Designing a nanobody against an acidic patch on a deacetylase

A glutamate stands out on a loop of 1D-myo-inositol 2-acetamido-2-deoxy-alpha-D-glucopyranoside deacetylase, at a site that combines acidic and aromatic side chains. This enzyme is the target, and the binder is a nanobody. The structures, and the verdicts on binding drawn from them, are computed rather than measured.

Target sequence: MNKKKVLVIVAHPDDETIWMGGTLFRNKNKWDTTIISLCRKDDSDRAPKFFKVCQEYNAKGFMSNLEDEELSPVELSQVIARIKKFAGKEYDYIFTHGKNGEYGHKRHIDTHNAVKKMLEDKSLKSKNVLFFAYTQVNAPKTDTGFDCYVDTNADKFISLNKIESLRKKEMIKMIYGFQNNGFEERNSRDKEAFNLS

Starting nanobody: QVQLVETGGGLVQPGGSLRLSCAASGFNFRSYTMGWARQVPGKGLEWVSYITRKGKGLYQDSVKGRFTISRDNAKSTVYLQMNSLKPEDTAVYYCATGFAPIGGRVPGSSWGQGTQVTVSS

Predicted complex (target, then binder):
């Protein structure tokens, strides 16, 4: 059987897991997956962990050093160039950040815009394009306003089983080393959501 | 397990100074952006300052020139030197890891318990 050819483009090492880690684990033996993290190649702690996480998804990992600490504006063409360095031209599935950047992170939004531009000019082609569908707008009243939740208006939902949920949290806590009840773990939900393009 | 413990808060007169400290443990401190946010009574949480992994400090406009953020990677500690304090600086100040103040939100990976700063004549 021919595996589906899949591209995942994220801003940071952890975004592939927070927003779609259960989907990646579920499909690790069915997909030929490439994961690109645009930021943090020079992070001597996070970068080795990203590659180890990619191995757990049976995926090829690539990293770049898009600026993400001062968050100065970046040219869209520079983001596109970093993607083109590693991406092929045609895929069965492309996954990337939503238009809102989940919680408004500038590099998430930059990544979304770059991929959208590449799809419009056909330098990147895919049969299916899925954007992470999360929002802070529908937060429960008791929330502090920092967490993201699945967008209830999303086009597609994937409910994770117990093994998938556990594996997703293990990637966050055991491999990336994020703390219990930290932002990354709290936002690693048992349900994943996507908007279709 | 990540712990962030803030100290150095207190009561001070306008024009005074305070130095806040945040002792961190349970993670690779030098690999994280660290920052300070504050909760002003009756308002939401707002970012104050953060410091990059390489030691560059960034500041919101209202504190620029008055506050200085620094880090000591050997002691796993981040500091906020607060000079020329004003009554509007009165708040609970929180230390955070993975600080990302852009986009209208202040998501941090972990937060301390906070320390009260009160500026009053």
């Amino acid at each position: 059987m021919n595996k589906k050819k899949v591209l995942v483009i994220v801003a940071h090492p952890d975004d592939e897991t927070i927003w779609m880690g259960g989907t990646l684990f579920r499909n690790k033996n069915k997909w030929d997956t490439t994961i690109i993290s645009l930021c943090r190649k020079d992070d001597s702690d996070r970068a080795p962990k990203f590659f180890k996480v990619c191995q757990e998804y049976n995926a090829k990992g690539f990293m770049s050093n898009l600026e993400d600490e001062e968050l100065s504006p970046v040219e869209l063409s520079q983001v596109i160039a970093r993607i083109k360095k590693f991406a092929g031209k045609e895929y069965d599935y492309i996954f990337t950040h939503g238009k809102n950047g989940e919680y408004g992170h500038k590099r998430h939004i930059d990544t979304h815009n770059a991929v959208k531009k590449m799809l419009e000019d056909k330098s990147l082609k895919s049969k299916n394009v899925l954007f992470f569908a999360y929002t802070q707008v529908n937060a429960p009243k008791t929330d502090t306003g920092f967490d993201c939740y699945v967008d209830t208006n999303a086009d597609k939902f994937i409910s994770l089983n117990k093994i998938e949920s556990l594996r997703k949290k293990e990637m966050i806590k055991m491999i990336y080393g994020f703390q219990n009840n930290g932002f990354e773990e709290r936002n690693s939900r048992d349900k994943e959501a996507f908007n279709l393009s | 397990q990540v712990q962030l413990v803030e100290t150095g808060g207190g009561l001070v007169q306008p024009g005074g100074s305070l130095r806040l400290s945040c002792a961190a443990s349970g993670f690779n401190f030098r690999s994280y952006t660290m920052g300070w946010a504050r909760q002003v009574p009756g308002k939401g949480l707002e970012w104050v300052s953060y410091i990059t992994r390489k030691g560059k400090g960034l500041y919101q406009d209202s504190v620029k020139g008055r506050f200085t953020i620094s880090r000591d990677n050997a002691k796993s500690t981040v500091y906020l030197q607060m000079n020329s304090l004003k009554p509007e600086d009165t708040a609970v100040y929180y230390c955070a890891t993975g600080f990302a103040p852009i986009g209208g939100r202040v998501p941090g990976s972990s937060w301390g318990q906070g320390t009260q700063v009160t500026v009053s004549s």

Numbering is sequential along each chain, with no antibody scheme applied. The glutamate is target Glu69, which initially meets Tyr50, Thr52 and Arg53 of the binder's second binding loop, CDR2. Binder CDR1 reaches target Asp45 and Phe178, while CDR3 reaches target Tyr103, Gln136 and Glu184. Each variant is built on and compared with the incumbent, the best design so far.

What does T52D/L58P, in CDR2, do to the starting design?

Result: It is predicted to destabilize the complex severely and is discarded. Binder Thr52 and Leu58 originally rest against target Glu69 and Glu70, respectively, but the variant cannot be placed reliably. Aspartate may repel the glutamates, and proline may distort the backbone.

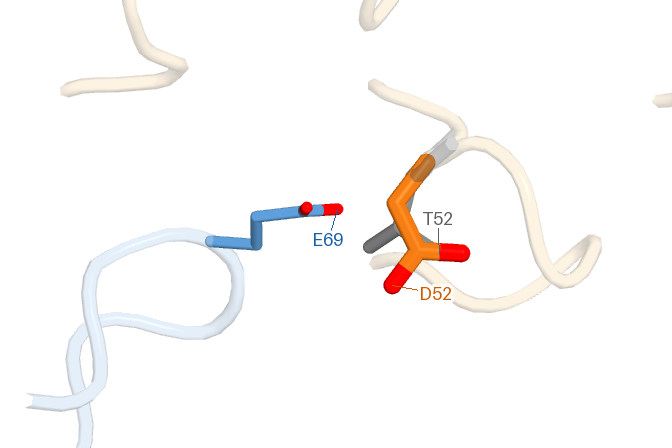
T52D near target Glu69, with the variant overlaid on the earlier pose, the old side chain gray, the new one orange and the target blue. Here and below, any dashes link polar atoms that lie close in one sampled model; the discussion ignores those that don't recur across predictions.

How does P107Y, in CDR3, fare?

Result: Predicted affinity increases, and this variant becomes the incumbent. Binder Pro107 touches only target Tyr103. Tyrosine keeps that contact, extends to target Phe146 and Phe183, and hydrogen-bonds to target Glu184. Binder Ile102 also settles against target Tyr103. A large ring probably suits this aromatic cluster because it covers surface that proline cannot reach.

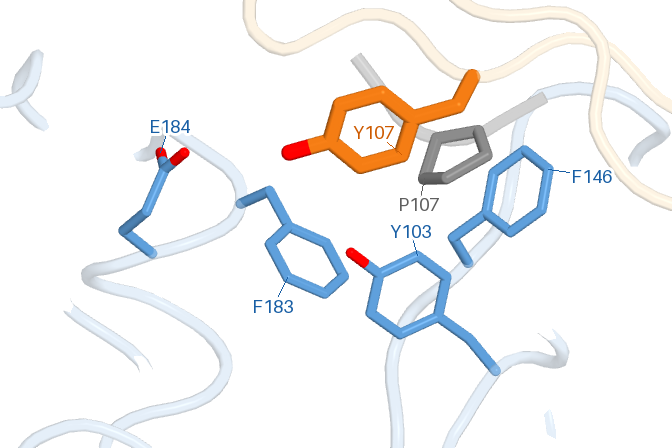
P107Y with target Tyr103, Phe146, Phe183 and Glu184.

What happens when Y32G is made in CDR1?

Result: The modelled interaction is essentially unchanged, and the incumbent stays. Binder Tyr32 only grazes target Phe178, and glycine makes no lasting contact, while binder Ser31 gains a hydrogen bond to target Asp43. This ring apparently contributes little.

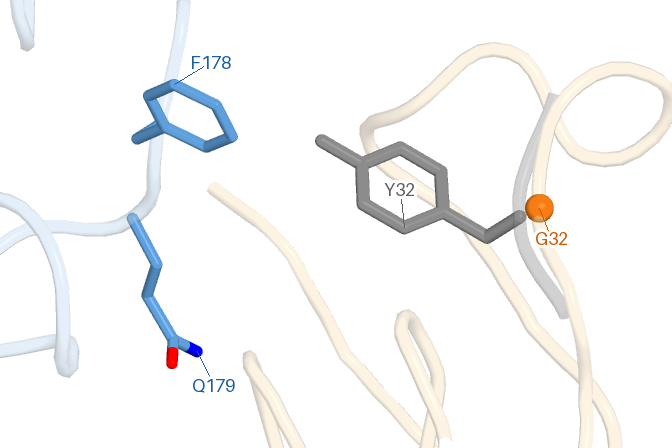
Y32G with target Phe178 and Gln179.

How does Y50Q/S110H, spanning CDR2 and CDR3, compare?

Result: It is expected to be a weaker binder and is set aside. Binder Tyr50 hydrogen-bonds to the backbone of target Glu69 and Glu70, whereas glutamine holds only Glu69. Binder His110 meets target Gln179 more fully than serine does, but binder Arg53 loses contact with target Arg40. A looser hold on the acidic loop may be responsible, though neither substitution is tested alone.

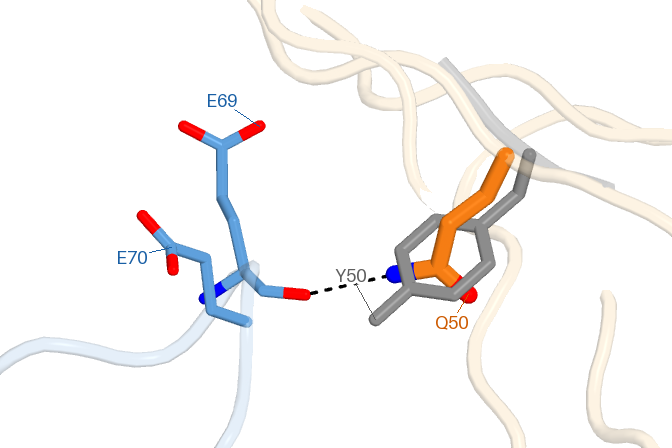
Y50Q with target Glu69 and Glu70.

What follows from Y50F/K54L, both in CDR2?

Result: Predicted affinity decreases, so the incumbent remains. Lacking the hydroxyl, binder Phe50 leans on target Glu70 without tyrosine's hydrogen bonds to the backbone. Leucine gives up the salt bridge from binder Lys54 to target Asp42 and finds no steady partner. Either loss of polar contact could explain the decline.

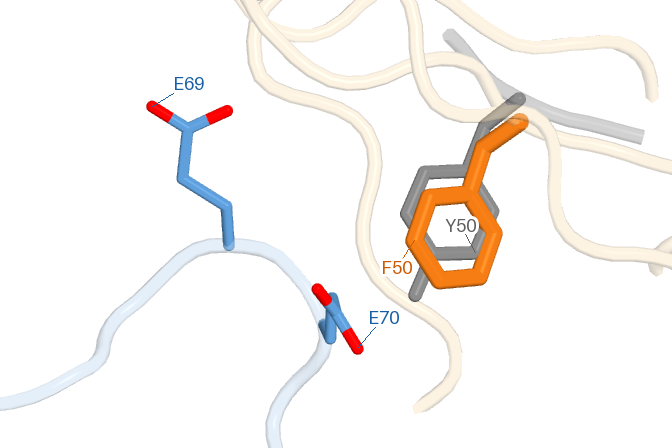
Y50F with target Glu69 and Glu70.

What is the effect of I102L/V106I in CDR3?

Result: Predicted affinity holds about level, and neither substitution is kept. At binder position 102, leucine retains contact with target Tyr103, His105 and Phe146 but loses Gly104. Binder Val106 brushes target Asp143 and Phe146, whereas isoleucine forms a main-chain hydrogen bond with Asp143. These conservative exchanges may roughly cancel.

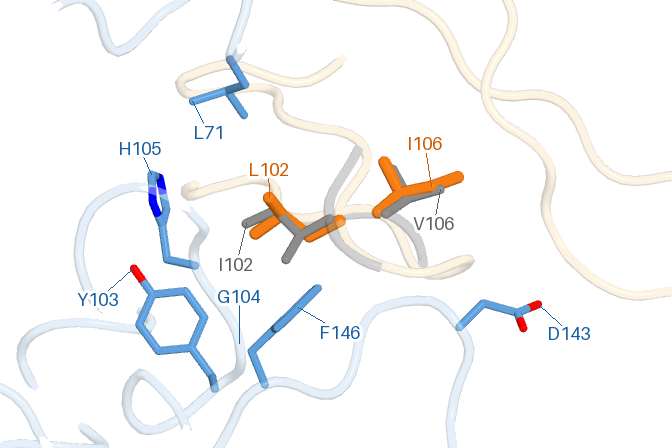
I102L/V106I with target Tyr103, Gly104, His105, Asp143 and Phe146.

How does the complex respond to P101R/S110Y, also in CDR3?

Result: The modelled interaction gets stronger, and both substitutions join P107Y in the incumbent. The contacts do not explain why. Binder Arg101, like the proline, only skims target Leu71, and binder Tyr110 has no stable partner where serine lightly touches target Gln179.

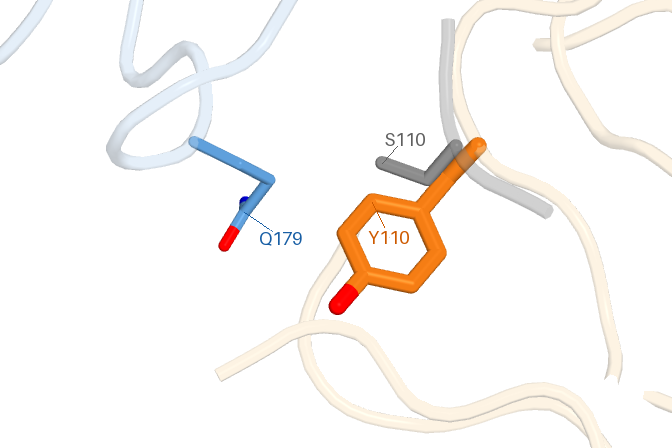
S110Y with target Gln179.

What does S31E do in CDR1?

Result: The variant is expected to bind about as well as the incumbent and is not adopted. Binder residue 31 keeps its backbone hydrogen bond to target Arg40, and glutamate adds contact with target Asp43 and hydrogen bonds with target Ser44. However, its charge lies near that of Asp43, and binder Lys54 loses its salt bridge to target Asp42, plausibly offsetting the gains.

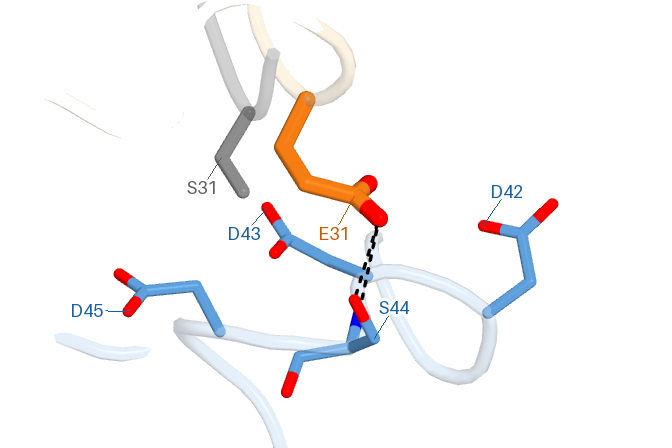
S31E with target Asp42, Asp43, Ser44 and Asp45.

How does T33P/Y107F, in CDR1 and CDR3, turn out?

Result: The pair is predicted to destabilize the complex and is dropped. Proline removes the hydrogen bond from binder Thr33 to target Glu69. Binder Phe107 still lies against target Phe146 and Phe183, and also meets target Tyr103. With the aromatic packing intact, suspicion falls on T33P, although it is not isolated.

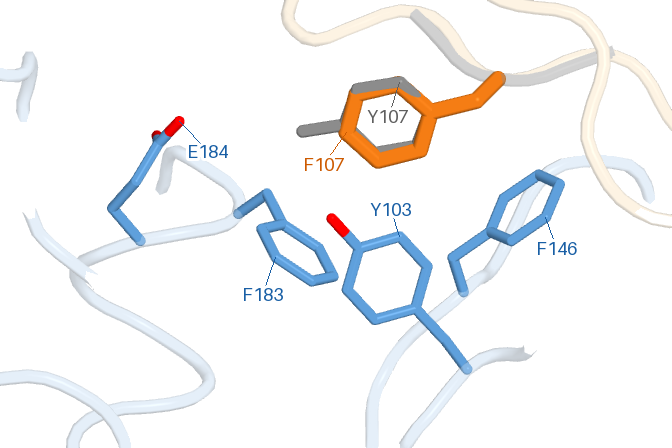
Y107F with target Tyr103, Phe146, Phe183 and Glu184.

What about Y107W on its own?

Result: Predicted affinity is much the same, so tyrosine stays. In this setting, either ring at binder position 107 rests on target Phe146 and Phe183. This suggests that aromatic packing matters more than the particular ring, with no reward for extra bulk.

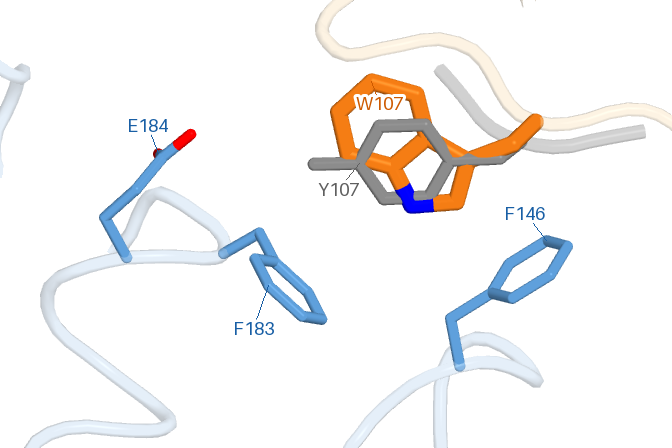
Y107W with target Phe146, Phe183 and Glu184.

What comes of G26S/S31H, both in CDR1?

Result: The modelled interaction gets weaker, and the incumbent stands. Binder residue 26 remains at the fringe of target Gln179. At binder position 31, histidine trades a backbone hydrogen bond to target Arg40 for contact with target Asp45. That trade or the loss of glycine's flexibility might be costly, but the contacts give no clear answer.

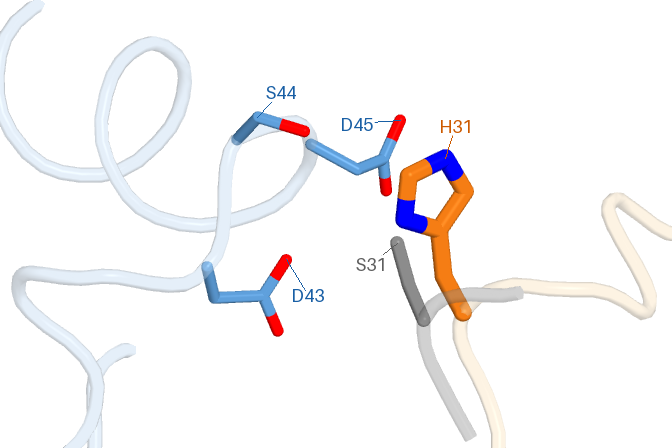
S31H with target Asp43, Ser44 and Asp45.

What comes of S31H/G103P, in CDR1 and CDR3?

Result: This pair is predicted to stabilize the complex and is carried forward. Binder His31 again gives up the bond to target Arg40, but now hydrogen-bonds to target Asp43 and lies along Ser44 and Asp45. Binder Pro103 meets target Gly104, where glycine has no consistent contact, and binder framework residues Leu45 and Tyr94 reach target Thr144. Proline may stiffen CDR3 in a useful shape. Given the preceding variant, histidine cannot be credited alone.

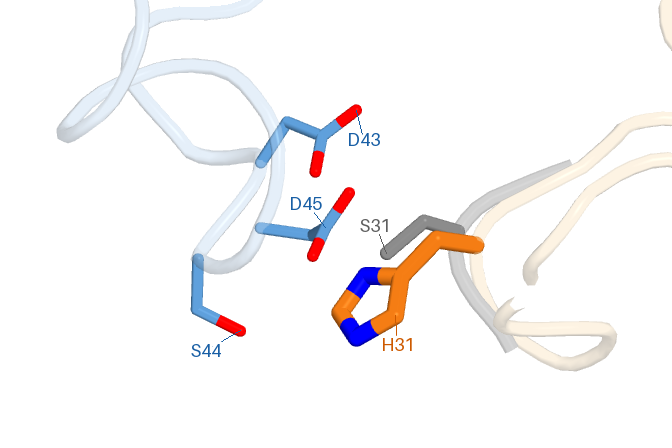
S31H with target Asp43, Ser44 and Asp45.

How does Y50H/K56G, in CDR2, affect the interface?

Result: Predicted affinity decreases sharply, and the variant is rejected. Binder His50 keeps the hydrogen bond to the backbone of target Glu69 but not Glu70. Removing binder Lys56 also takes away packing and a salt bridge with that same Glu70. Releasing both its backbone and its side chain probably accounts for the large effect.

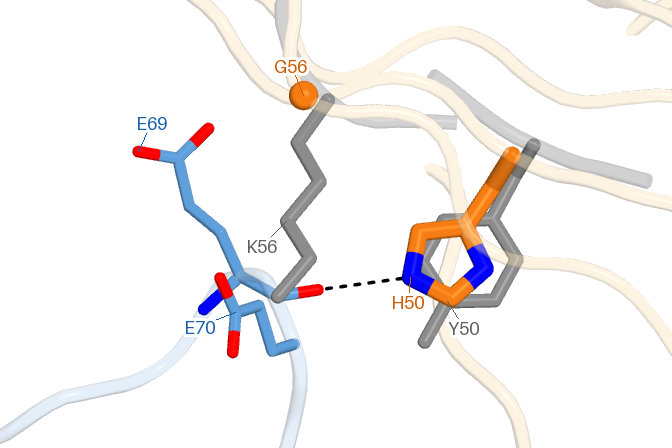
Y50H/K56G with target Glu69 and Glu70.

Where does T52P/Y110M, in CDR2 and CDR3, lead?

Result: A weaker binder is expected, and the incumbent is retained. By now binder Tyr110 hydrogen-bonds to the backbone of target Gln179 and sits against Gln179 and Gly182; methionine keeps only Gly182. Binder Pro52 still touches target Glu69, but binder Arg53 and Lys56 lose packing with target Arg40 and Glu70, respectively. Either substitution could be responsible.

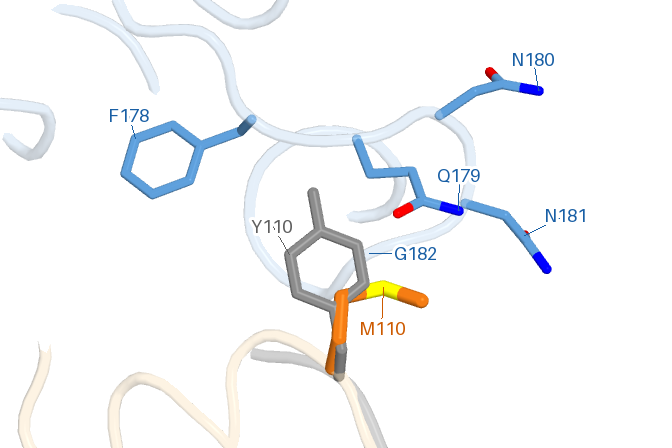
Y110M with the target stretch from Phe178 to Gly182.

What happens with T52S/A100G, in the same loops?

Result: The modelled interaction gets far weaker, and the pair is discarded. In the incumbent, binder Thr52 presses on target Glu69, and binder Ala100 grazes target Leu71 and His105. Each substitution removes just a methyl group, yet no dependable binding arrangement emerges. Lost packing or greater loop flexibility is a possible cause.

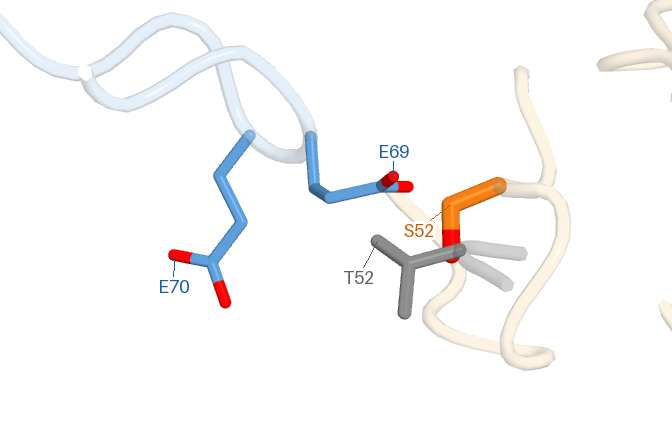
T52S with target Glu69 and Glu70.

How does T33I/G108S, in CDR1 and CDR3, perform?

Result: It is expected to be a much weaker binder and is not kept. Isoleucine touches target Glu69 but cannot supply the hydrogen bond of binder Thr33. Binder Asn28 and His31 also lose hydrogen bonds to target Asp45 and Asp43, respectively, suggesting a wider disturbance of CDR1. Binder residue 108 shifts its faint contact from target Phe183 to Thr144 and may share the blame.

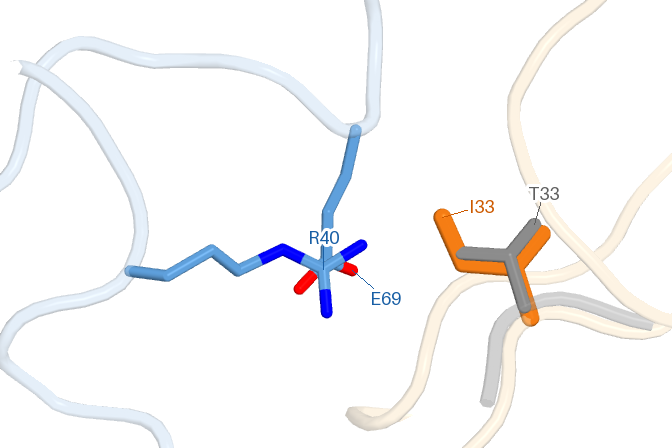
T33I with target Arg40 and Glu69.

What does T33L/Y110L do in those loops?

Result: Predicted affinity decreases, leaving the incumbent in place. Binder Leu33 replaces the hydrogen bond to target Glu69 with simple contact, and binder Leu110 only brushes the target Gln179 loop that tyrosine grips. Every replacement of binder Thr33 loses that bond and fares worse, which suggests its hydroxyl matters, although each comes with another substitution.

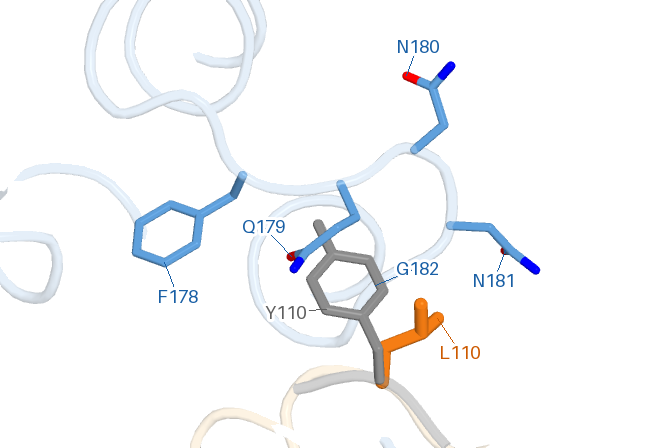
Y110L with the target stretch from Phe178 to Gly182.

What is the effect of R53Q in CDR2?

Result: It is predicted to destabilize the complex greatly and is rejected. Binder Arg53 forms salt bridges with target Asp42, Asp43 and Glu69, and its backbone hydrogen-bonds to Glu69. With glutamine, the nanobody has no reliable placement. A positive charge amid these carboxylates appears central, despite the nearby like charge of target Arg40.

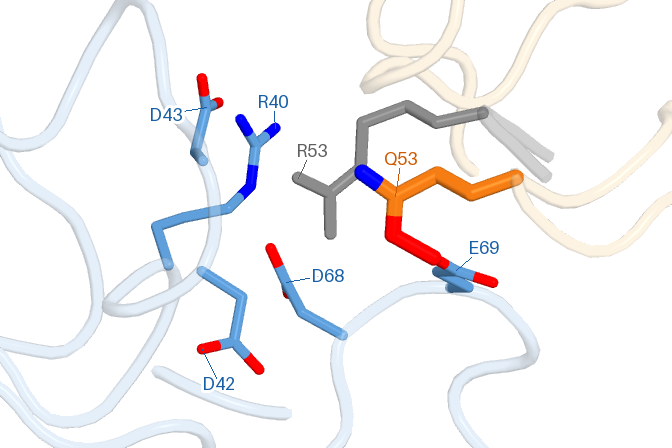
R53Q with target Arg40, Asp42, Asp43, Asp68 and Glu69.

The best design overall carries S31H/P101R/G103P/P107Y/S110Y. Its interface is modelled with confidence, and it is expected to be a far stronger binder than the starting nanobody.

Final sequence: QVQLVETGGGLVQPGGSLRLSCAASGFNFRHYTMGWARQVPGKGLEWVSYITRKGKGLYQDSVKGRFTISRDNAKSTVYLQMNSLKPEDTAVYYCATGFARIPGRVYGSYWGQGTQVTVSS

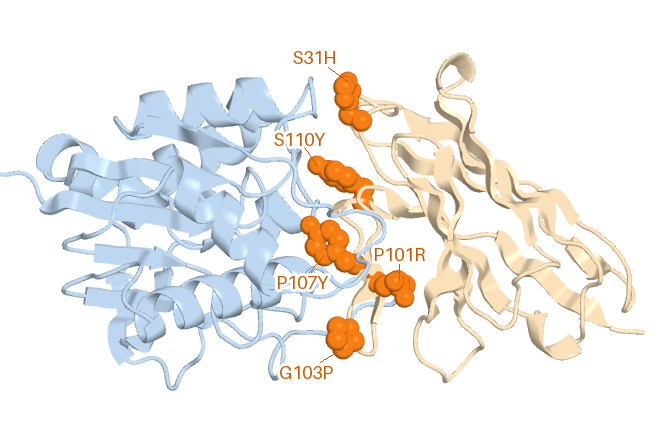
The final complex, with the target pale blue, the binder pale orange and the side chains that differ from the start as orange spheres.

The predictions favor a binder that meets the target's acidic loops with positive charges and hydrogen-bond donors. Binder Arg53 bridges target Asp42, Asp43 and Glu69, and binder Lys56 pairs with target Glu70. The hydroxyl-bearing binder residues Thr33 and Tyr50 hold the side chain and backbone of target Glu69, with binder Thr52 packed alongside.

At the aromatic cluster of target Tyr103, Phe146 and Phe183, they favor tyrosine or tryptophan at binder position 107 and isoleucine or leucine at 102. Binder His31 with Pro103, and Arg101 with Tyr110, are supported as pairs. In the final model, the latter pair hydrogen-bond to the backbone of target Glu70 and Gln179, respectively.

The clearest thing to avoid is removing the charge of binder Arg53. Paired variants also argue against nonpolar residues at binder position 33, replacing binder Tyr50, Thr52 or Tyr110, and stripping lysines from CDR2.